Reading a minibinder interface on nitrogen regulatory protein P-II

The surface of nitrogen regulatory protein P-II that this binder covers consists of exposed strands and a long arm of strand, loop and short helix that extends from them. It offers backbone edges for hydrogen bonding, hydrophobic side chains and scattered charges. All structures and binding effects described here come from computation, not measurement, and may be mistaken.

Target sequence: MKKIEAIIRPTKLDEVKEALNRIGVRGMTVTQVAGCGLQKGKKGFYRGSEYTIDLLPKVKIEVVVADSLVDDLLKVITDQVRSGEIGDGKIFVSPIENVVRIRTGETGDGAL

Starting binder, 76 residues: GRITTVIIDFFDFGLRFEAVVDEDELSPDRPRTFTVVQPDPDDPNFEIVFIITIFKEGGRLRARIFIFQRPRRHHH

Here is the predicted structure of the unmutated complex.
Amino acid sequence: MKKIEAIIRPTKLDEVKEALNRIGVRGMTVTQVAGCGLQKGKKGFYRGSEYTIDLLPKVKIEVVVADSLVDDLLKVITDQVRSGEIGDGKIFVSPIENVVRIRTGETGDGAL
Amino acid sequence: GRITTVIIDFFDFGLRFEAVVDEDELSPDRPRTFTVVQPDPDDPNFEIVFIITIFKEGGRLRARIFIFQRPRRHHH
């Protein structure tokens, strides 16, 4: 099992939700966040300069899926949100040891 | 207050900074400052310090960021 955290533009949320539903992903958590990604090269930071950035509205989608669905999920999200511009977002994939469905006590992939 | 999760990805360092702030408590005179320290992966005698100051200005949530390298030996 893997947890997928996608941080994307708010304007892409509905498209991603629809695409995830088509591949059978139903349970997701959506959080409004403020964020920015920084990439300046390591040598740039050694100058010790202070800089200021805007923290932009983003949406974080969290979902847990079986290992077999991960590649399809990553492709679906990427296809919906990619514009080629900075700020398209990032997807984090992390292992999940176990899941428990509170209503039934089911565990593992059967709790998804 | 208005609780907001702040996420800053420092791609060059593989660091995802995440913090929860109350936007109603933020102003140019009342920022929130965070310090993150990690070993320099390219030089074991040094560490990298991130000073991240979150504030709100003109209705916008902003961060002031200062990153520098320092010797590890002098701080142990």
């Amino acid at each position: 099992m893997k947890k997928i955290e996608a941080i994307i533009r708010p304007t892409k949320l509905d498209e991603v939700k629809e695409a995830l539903n088509r591949i059978g992903v139903r349970g997701m958590t959506v959080t409004q966040v403020a964020g920015c990604g920084l990439q300046k090269g390591k040598k740039g930071f050694y100058r010790g300069s202070e800089y200021t950035i805007d923290l932009l509205p983003k949406v974080k989608i969290e979902v847990v899926v079986a290992d077999s669905l991960v590649d399809d999920l990553l492709k679906v999200i990427t296809d919906q949100v990619r514009s080629g511009e900075i700020g398209d977002g990032k997807i984090f994939v992390s292992p999940i040891e176990n899941v428990v469905r509170i209503r039934t006590g089911e565990t593992g992939d059967g709790a998804l | 207050g208005r609780i907001t999760t702040v996420i800053i990805d420092f791609f060059d360092f593989g660091l995802r900074f995440e913090a929860v702030v109350d936007e109603d408590e933020l102003s140019p005179d009342r920022p929130r400052t965070f310090t993150v320290v990690q070993p320099d992966p390219d030089d074991p005698n040094f560490e990298i310090v991130f000073i991240i100051t979150i504030f709100k200005e003109g209705g916008r949530l902003r961060a002031r960021i200062f990153i520098f390298q320092r010797p590890r030996r002098h701080h142990h």

The binder's first strand pairs with the target's backbone at A34, C36 and L38, and its fifth strand pairs at Y51, I53 and L55. Each candidate makes a substitution in the binder and is compared with the current lead, which at first is the starting design.

What happens with T5V? The binder's T5, in the first strand, rests against the target's V33 and forms a backbone hydrogen bond with A34. The candidate ranks about the same and is set aside. The binder shifts position: V5 meets the target's L55, while the binder's T4 takes over the contacts with V33 and A34. The new arrangement seems to trade one set of contacts for a comparable one.

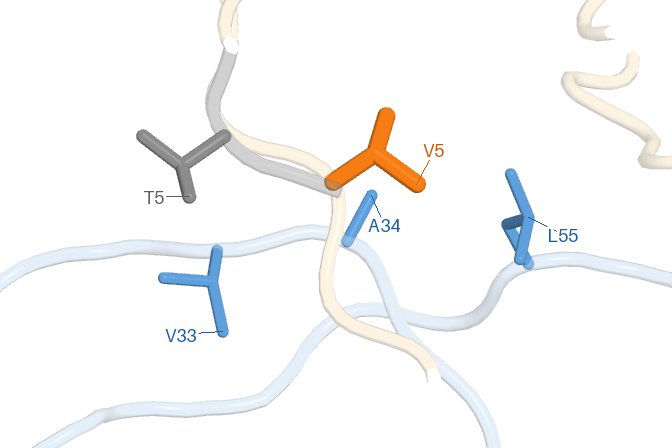
T5V is shown with the target's V33, A34 and L55, with the old side chain in gray, the new one in orange and target residues in blue. Here and below, any dashes link polar atoms that lie close in one sampled model; some don't hold up in repeat predictions, and the text doesn't count them.

How does Q69R fare? Q69, in the binder's fifth strand, only grazes the target's Y46. The ranking hardly moves, and the lead stays. Arginine does lie against Y46, as its long, flat-ended side chain often does with aromatic rings, but this contact apparently adds little.

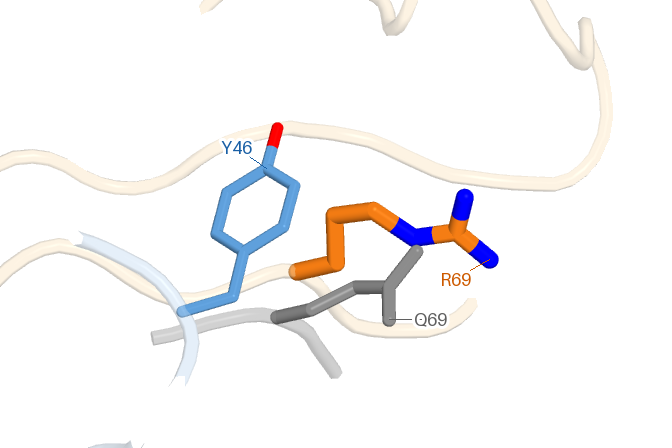
Q69R is shown beside the target's Y46.

What does F13I do? F13 sits in a binder loop, against K42 and F45 of the target's short helix. This candidate ranks level with the lead and is not kept. The smaller isoleucine holds F45 but loses K42. Elsewhere the binder's I67 gains contacts with the target's S49 and Y51, while its R60 loses a salt bridge to D54, so gains and losses may cancel.

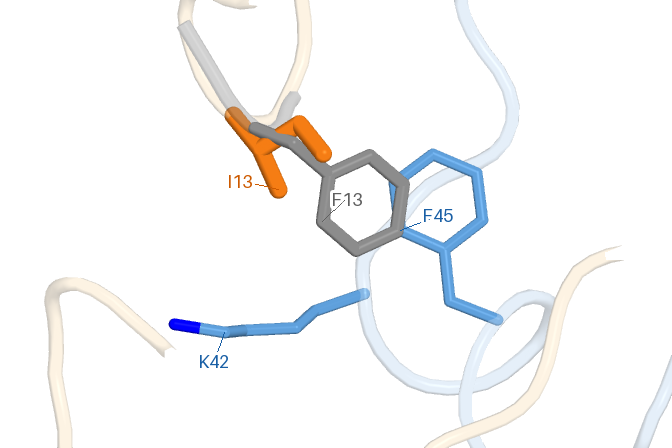
F13I is shown with the target's K42 and F45.

And F13W, which replaces the same phenylalanine next to the target's K42 and F45? Again there is no real change in rank, so F13 remains. Tryptophan touches both residues, as phenylalanine does. With a smaller and a larger hydrophobic side chain each tolerated, this site appears undemanding about size.

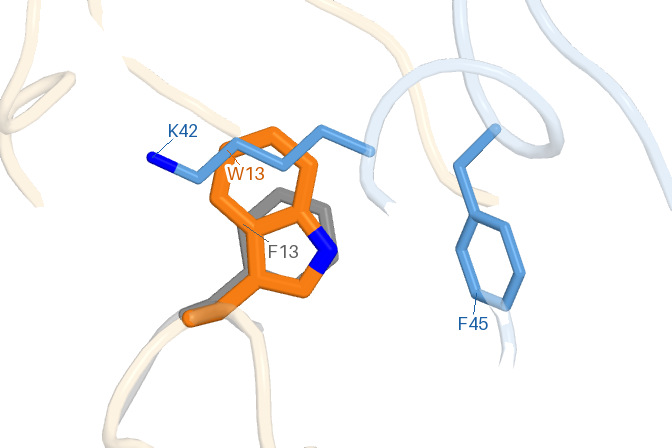
F13W is shown with the target's K42 and F45.

What comes of I65F? The binder's I65, in the fifth strand, leans on the target's I53 and hydrogen-bonds to the backbone of Y51. The candidate ranks much like the lead and is dropped. The ring preserves both interactions and also makes packing contact with the target's L38 and Y51. The contacts do not explain why this wider reach brings no gain.

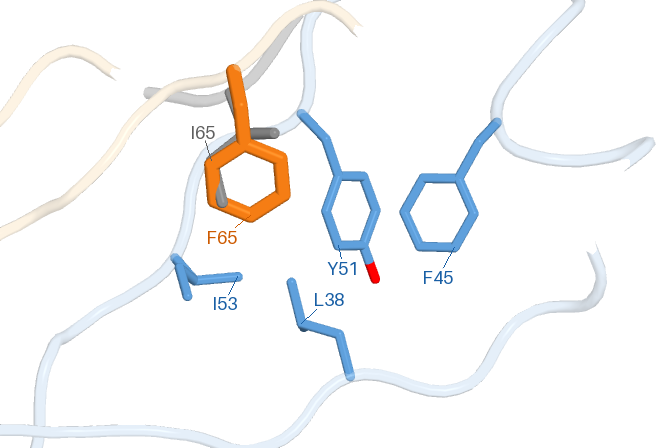
I65F is shown among the target's L38, F45, Y51 and I53.

How does the design respond to D42Q? D42, in a binder loop, forms a salt bridge with the target's K42. The rank is essentially unchanged, and D42 stays. Neutral glutamine finds no lasting partner on the target, although the binder's I67 again picks up S49 and Y51. The bridge may be worth little, as is common for charge pairs surrounded by water.

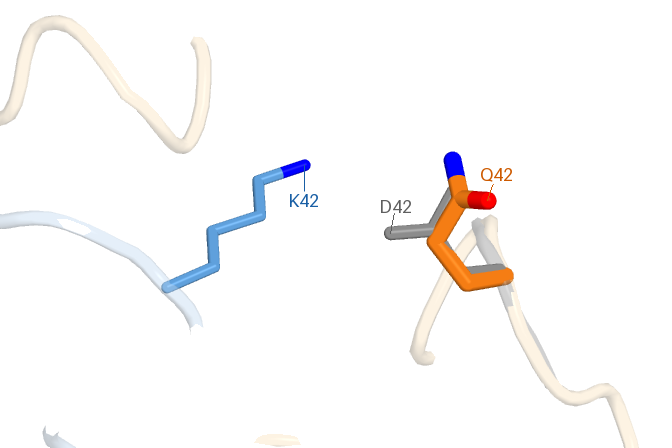
D42Q is shown near the target's K42.

What about I65L, at the isoleucine that touches the target's I53 and pairs with Y51? It ranks neither better nor worse, leaving the lead in place. Leucine retains the backbone bond and contacts both Y51 and I53. Isoleucine, leucine and phenylalanine all serve here, which suggests that the exact hydrophobic shape matters little.

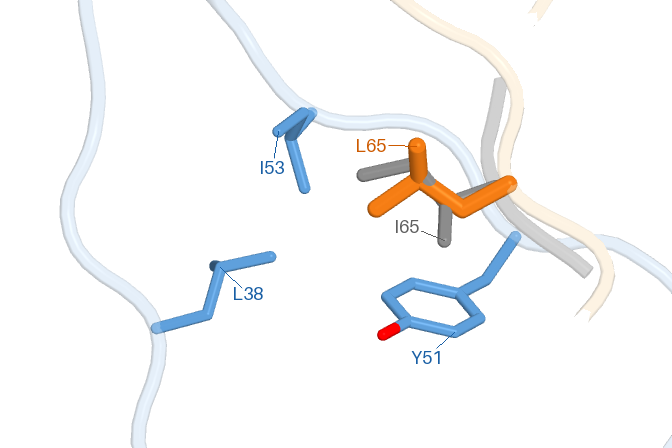
I65L is shown with the target's L38, Y51 and I53.

Where does I67H land? I67, farther along the binder's fifth strand, lies against the target's F45. The candidate ranks alongside the lead and is not adopted. Histidine touches F45 and Y51, hydrogen-bonds to the backbone of F45, and pairs its own backbone with S49. However, the binder's D12 loses some contact with the target's Q39 and G41, and its D42 loses the salt bridge, possibly offsetting the new bonds.

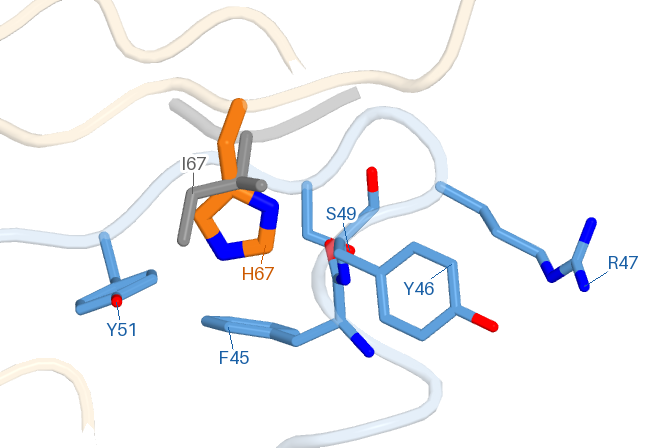
I67H is shown with the target's F45, Y46, R47, S49 and Y51.

What is the effect of F68W? F68 is also in the binder's fifth strand but has no persistent contact with the target. The ranking stays about where it was, as does the lead. Tryptophan makes no persistent contact either, so the larger ring probably has nothing to work on. The binder's E18 loses its salt bridge to the target's K60 without an evident net cost.

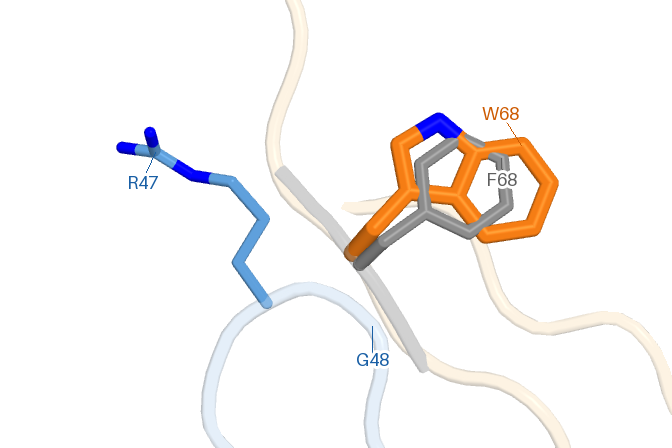
F68W is shown near the target's R47 and G48.

What follows from R16F? R16, in the binder's second strand, forms a salt bridge with the target's E5 and touches F92, but it also sits near the like charge of K60. This candidate ranks better and becomes the current lead. F16 gives up the bridge and settles against the target's I7 and F92. The likely explanation is that a nonpolar ring suits this hydrophobic patch and removes the repulsion from K60, though the two effects cannot be separated.

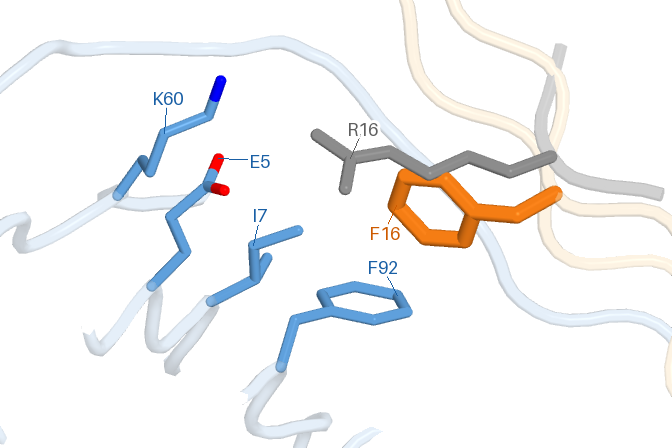
R16F is shown with the target's E5, I7, K60 and F92.

How does I7F perform? The binder's I7, in the first strand, touches the target's own I7 and V33, and makes backbone hydrogen bonds with A34 and C36. The candidate ranks better, so the current lead now carries both R16F and I7F. F7 keeps those interactions and also spreads over the target's A34, G35 and C36, reaching K58. Glycine has no side chain, so G35 plausibly leaves room for a flat ring to lie against the strand.

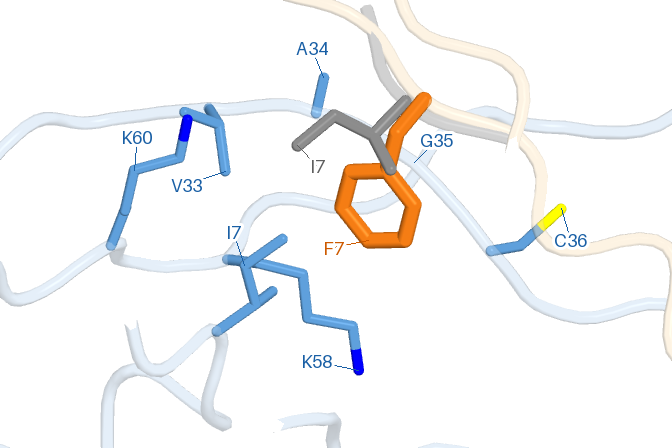
I7F is shown with the target's I7, V33, A34, G35, C36, K58 and K60.

What happens when F16R restores the arginine, now with F7 present? In the current lead, the binder's F16 contacts the target's I7 and F92. The reversal ranks worse, and F16 is retained. Arginine regains the salt bridge with E5 and still touches F92, but loses the target's I7. Meanwhile the binder's F7 ring gains contact with F92 and no longer lies on A34, G35 and C36. This suggests that F16 both covers the hydrophobic patch and helps position F7.

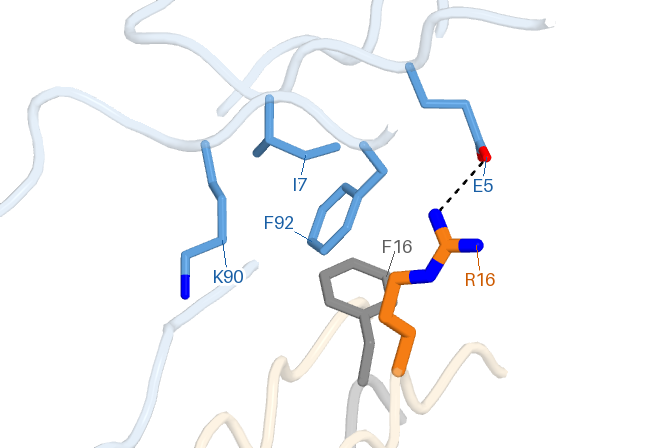
F16R is shown with the target's E5, I7, K90 and F92.

What does D9N bring? D9, in the binder's first strand, pairs with the backbone of the target's C36 and L38, and in the current lead it also forms a salt bridge with K90. The result is a worse rank, so D9 stays. Asparagine keeps the backbone bonds but loses the bridge. Because the two side chains are nearly the same shape, the missing negative charge is the probable cause.

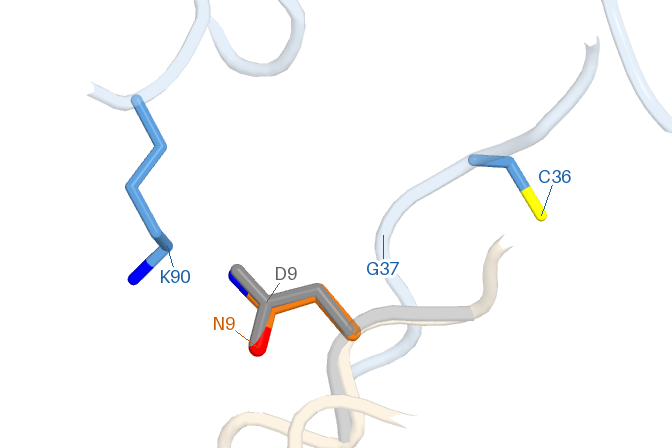
D9N is shown with the target's C36, G37 and K90.

How does A63F turn out? The binder's A63, in the fifth strand, pairs with the backbone of the target's I53 and nestles against I53 and L55. This candidate ranks worse and is discarded. Phenylalanine adds contacts with the target's C36 and L38, but the binder's F7 ring loses its seat on A34, G35 and C36. The added bulk may crowd the region around C36 and disturb a more valuable fit.

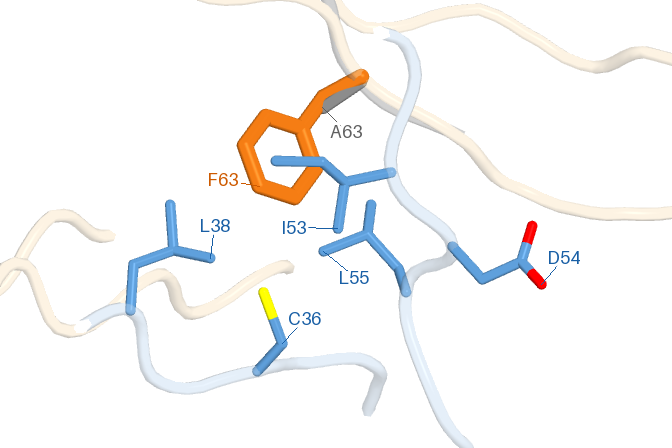
A63F is shown among the target's C36, L38, I53, D54 and L55.

And D9I, at the aspartate that bridges to the target's K90 and pairs with C36 and L38? It ranks far worse, and the lead is unchanged. The backbone bonds survive, and isoleucine touches K90 but cannot balance its charge. Both replacements at this position lose the salt bridge. Isoleucine may cost more than asparagine because it also puts a wholly nonpolar group beside the charged lysine.

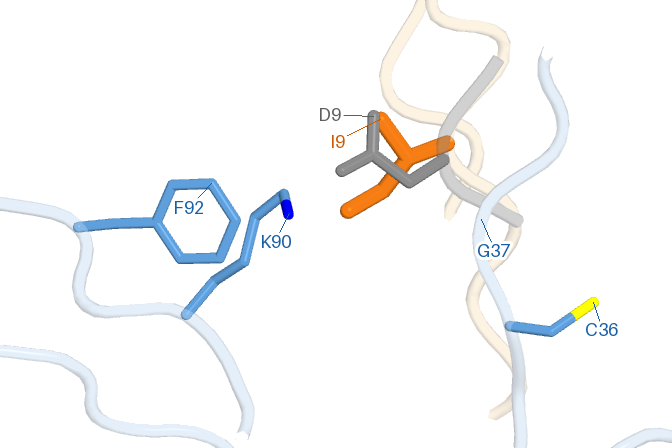
D9I is shown with the target's C36, G37, K90 and F92.

What is the outcome of P41Y? P41, in a binder loop, just brushes the target's K42. The candidate ranks on a par with the lead and is not carried forward. Tyrosine forms no stable contact with the target, so this position probably lies too far toward the margin for the ring to matter.

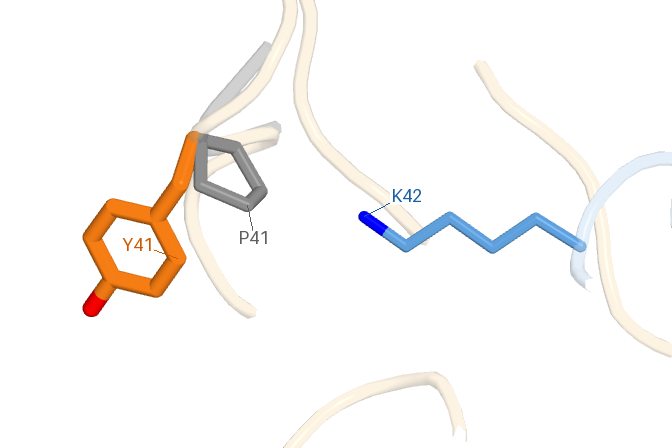
P41Y is shown near the target's K42.

What does F7L change? The binder's F7 covers the target's I7, V33, A34, G35, C36 and K58. With leucine the design ranks worse, so F7 stays. L7 holds the backbone bonds and still touches the target's I7 and V33, but loses the broader coverage, ending up with the same partners as the original isoleucine. Hydrophobicity alone therefore seems insufficient, and the ring's broad face is the likely advantage.

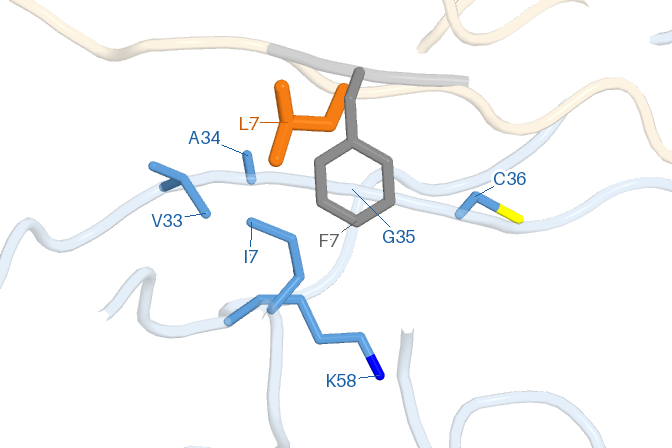
F7L is shown with the target's I7, V33, A34, G35, C36 and K58.

The best design overall carries R16F and I7F. It ranks far better than the starting design, and its interface is predicted with confidence.

Final binder: GRITTVFIDFFDFGLFFEAVVDEDELSPDRPRTFTVVQPDPDDPNFEIVFIITIFKEGGRLRARIFIFQRPRRHHH

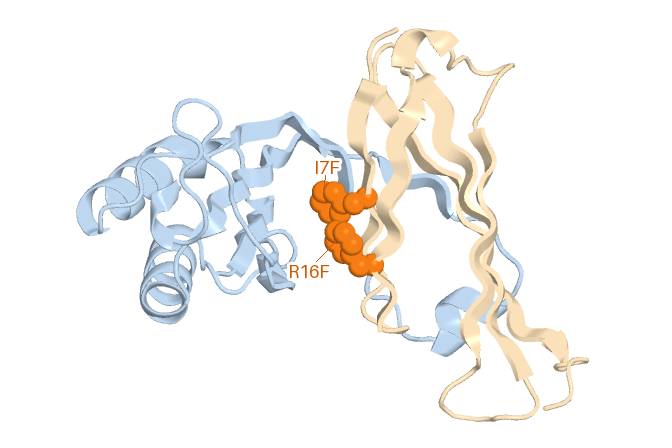
The whole final complex is shown with the target in pale blue, the binder in pale orange and the side chains that differ from the start as orange spheres.

For this target, the predictions favor a binder that pairs its strands with the target's backbone along A34 to L38 and Y51 to L55, and places particular side chains on that framework. Binder position 7 does best with an aromatic ring lying across the target's strand at G35. Position 16 prefers phenylalanine to arginine against the target's I7 and F92. Position 9 calls for a negative charge facing the target's K90, and position 63, beside I53 and L55, does better with small alanine than with a bulky ring.

The predictions are more permissive at binder positions 13 and 65, which accept different hydrophobic side chains, and show no gain from the changes tried at 5, 41, 42, 67, 68 and 69. They argue against removing the charge at position 9, especially for a nonpolar residue, and against swapping the ring at position 7 for an aliphatic side chain. They also disfavor nearby substitutions that unseat that ring, even when these add contacts of their own.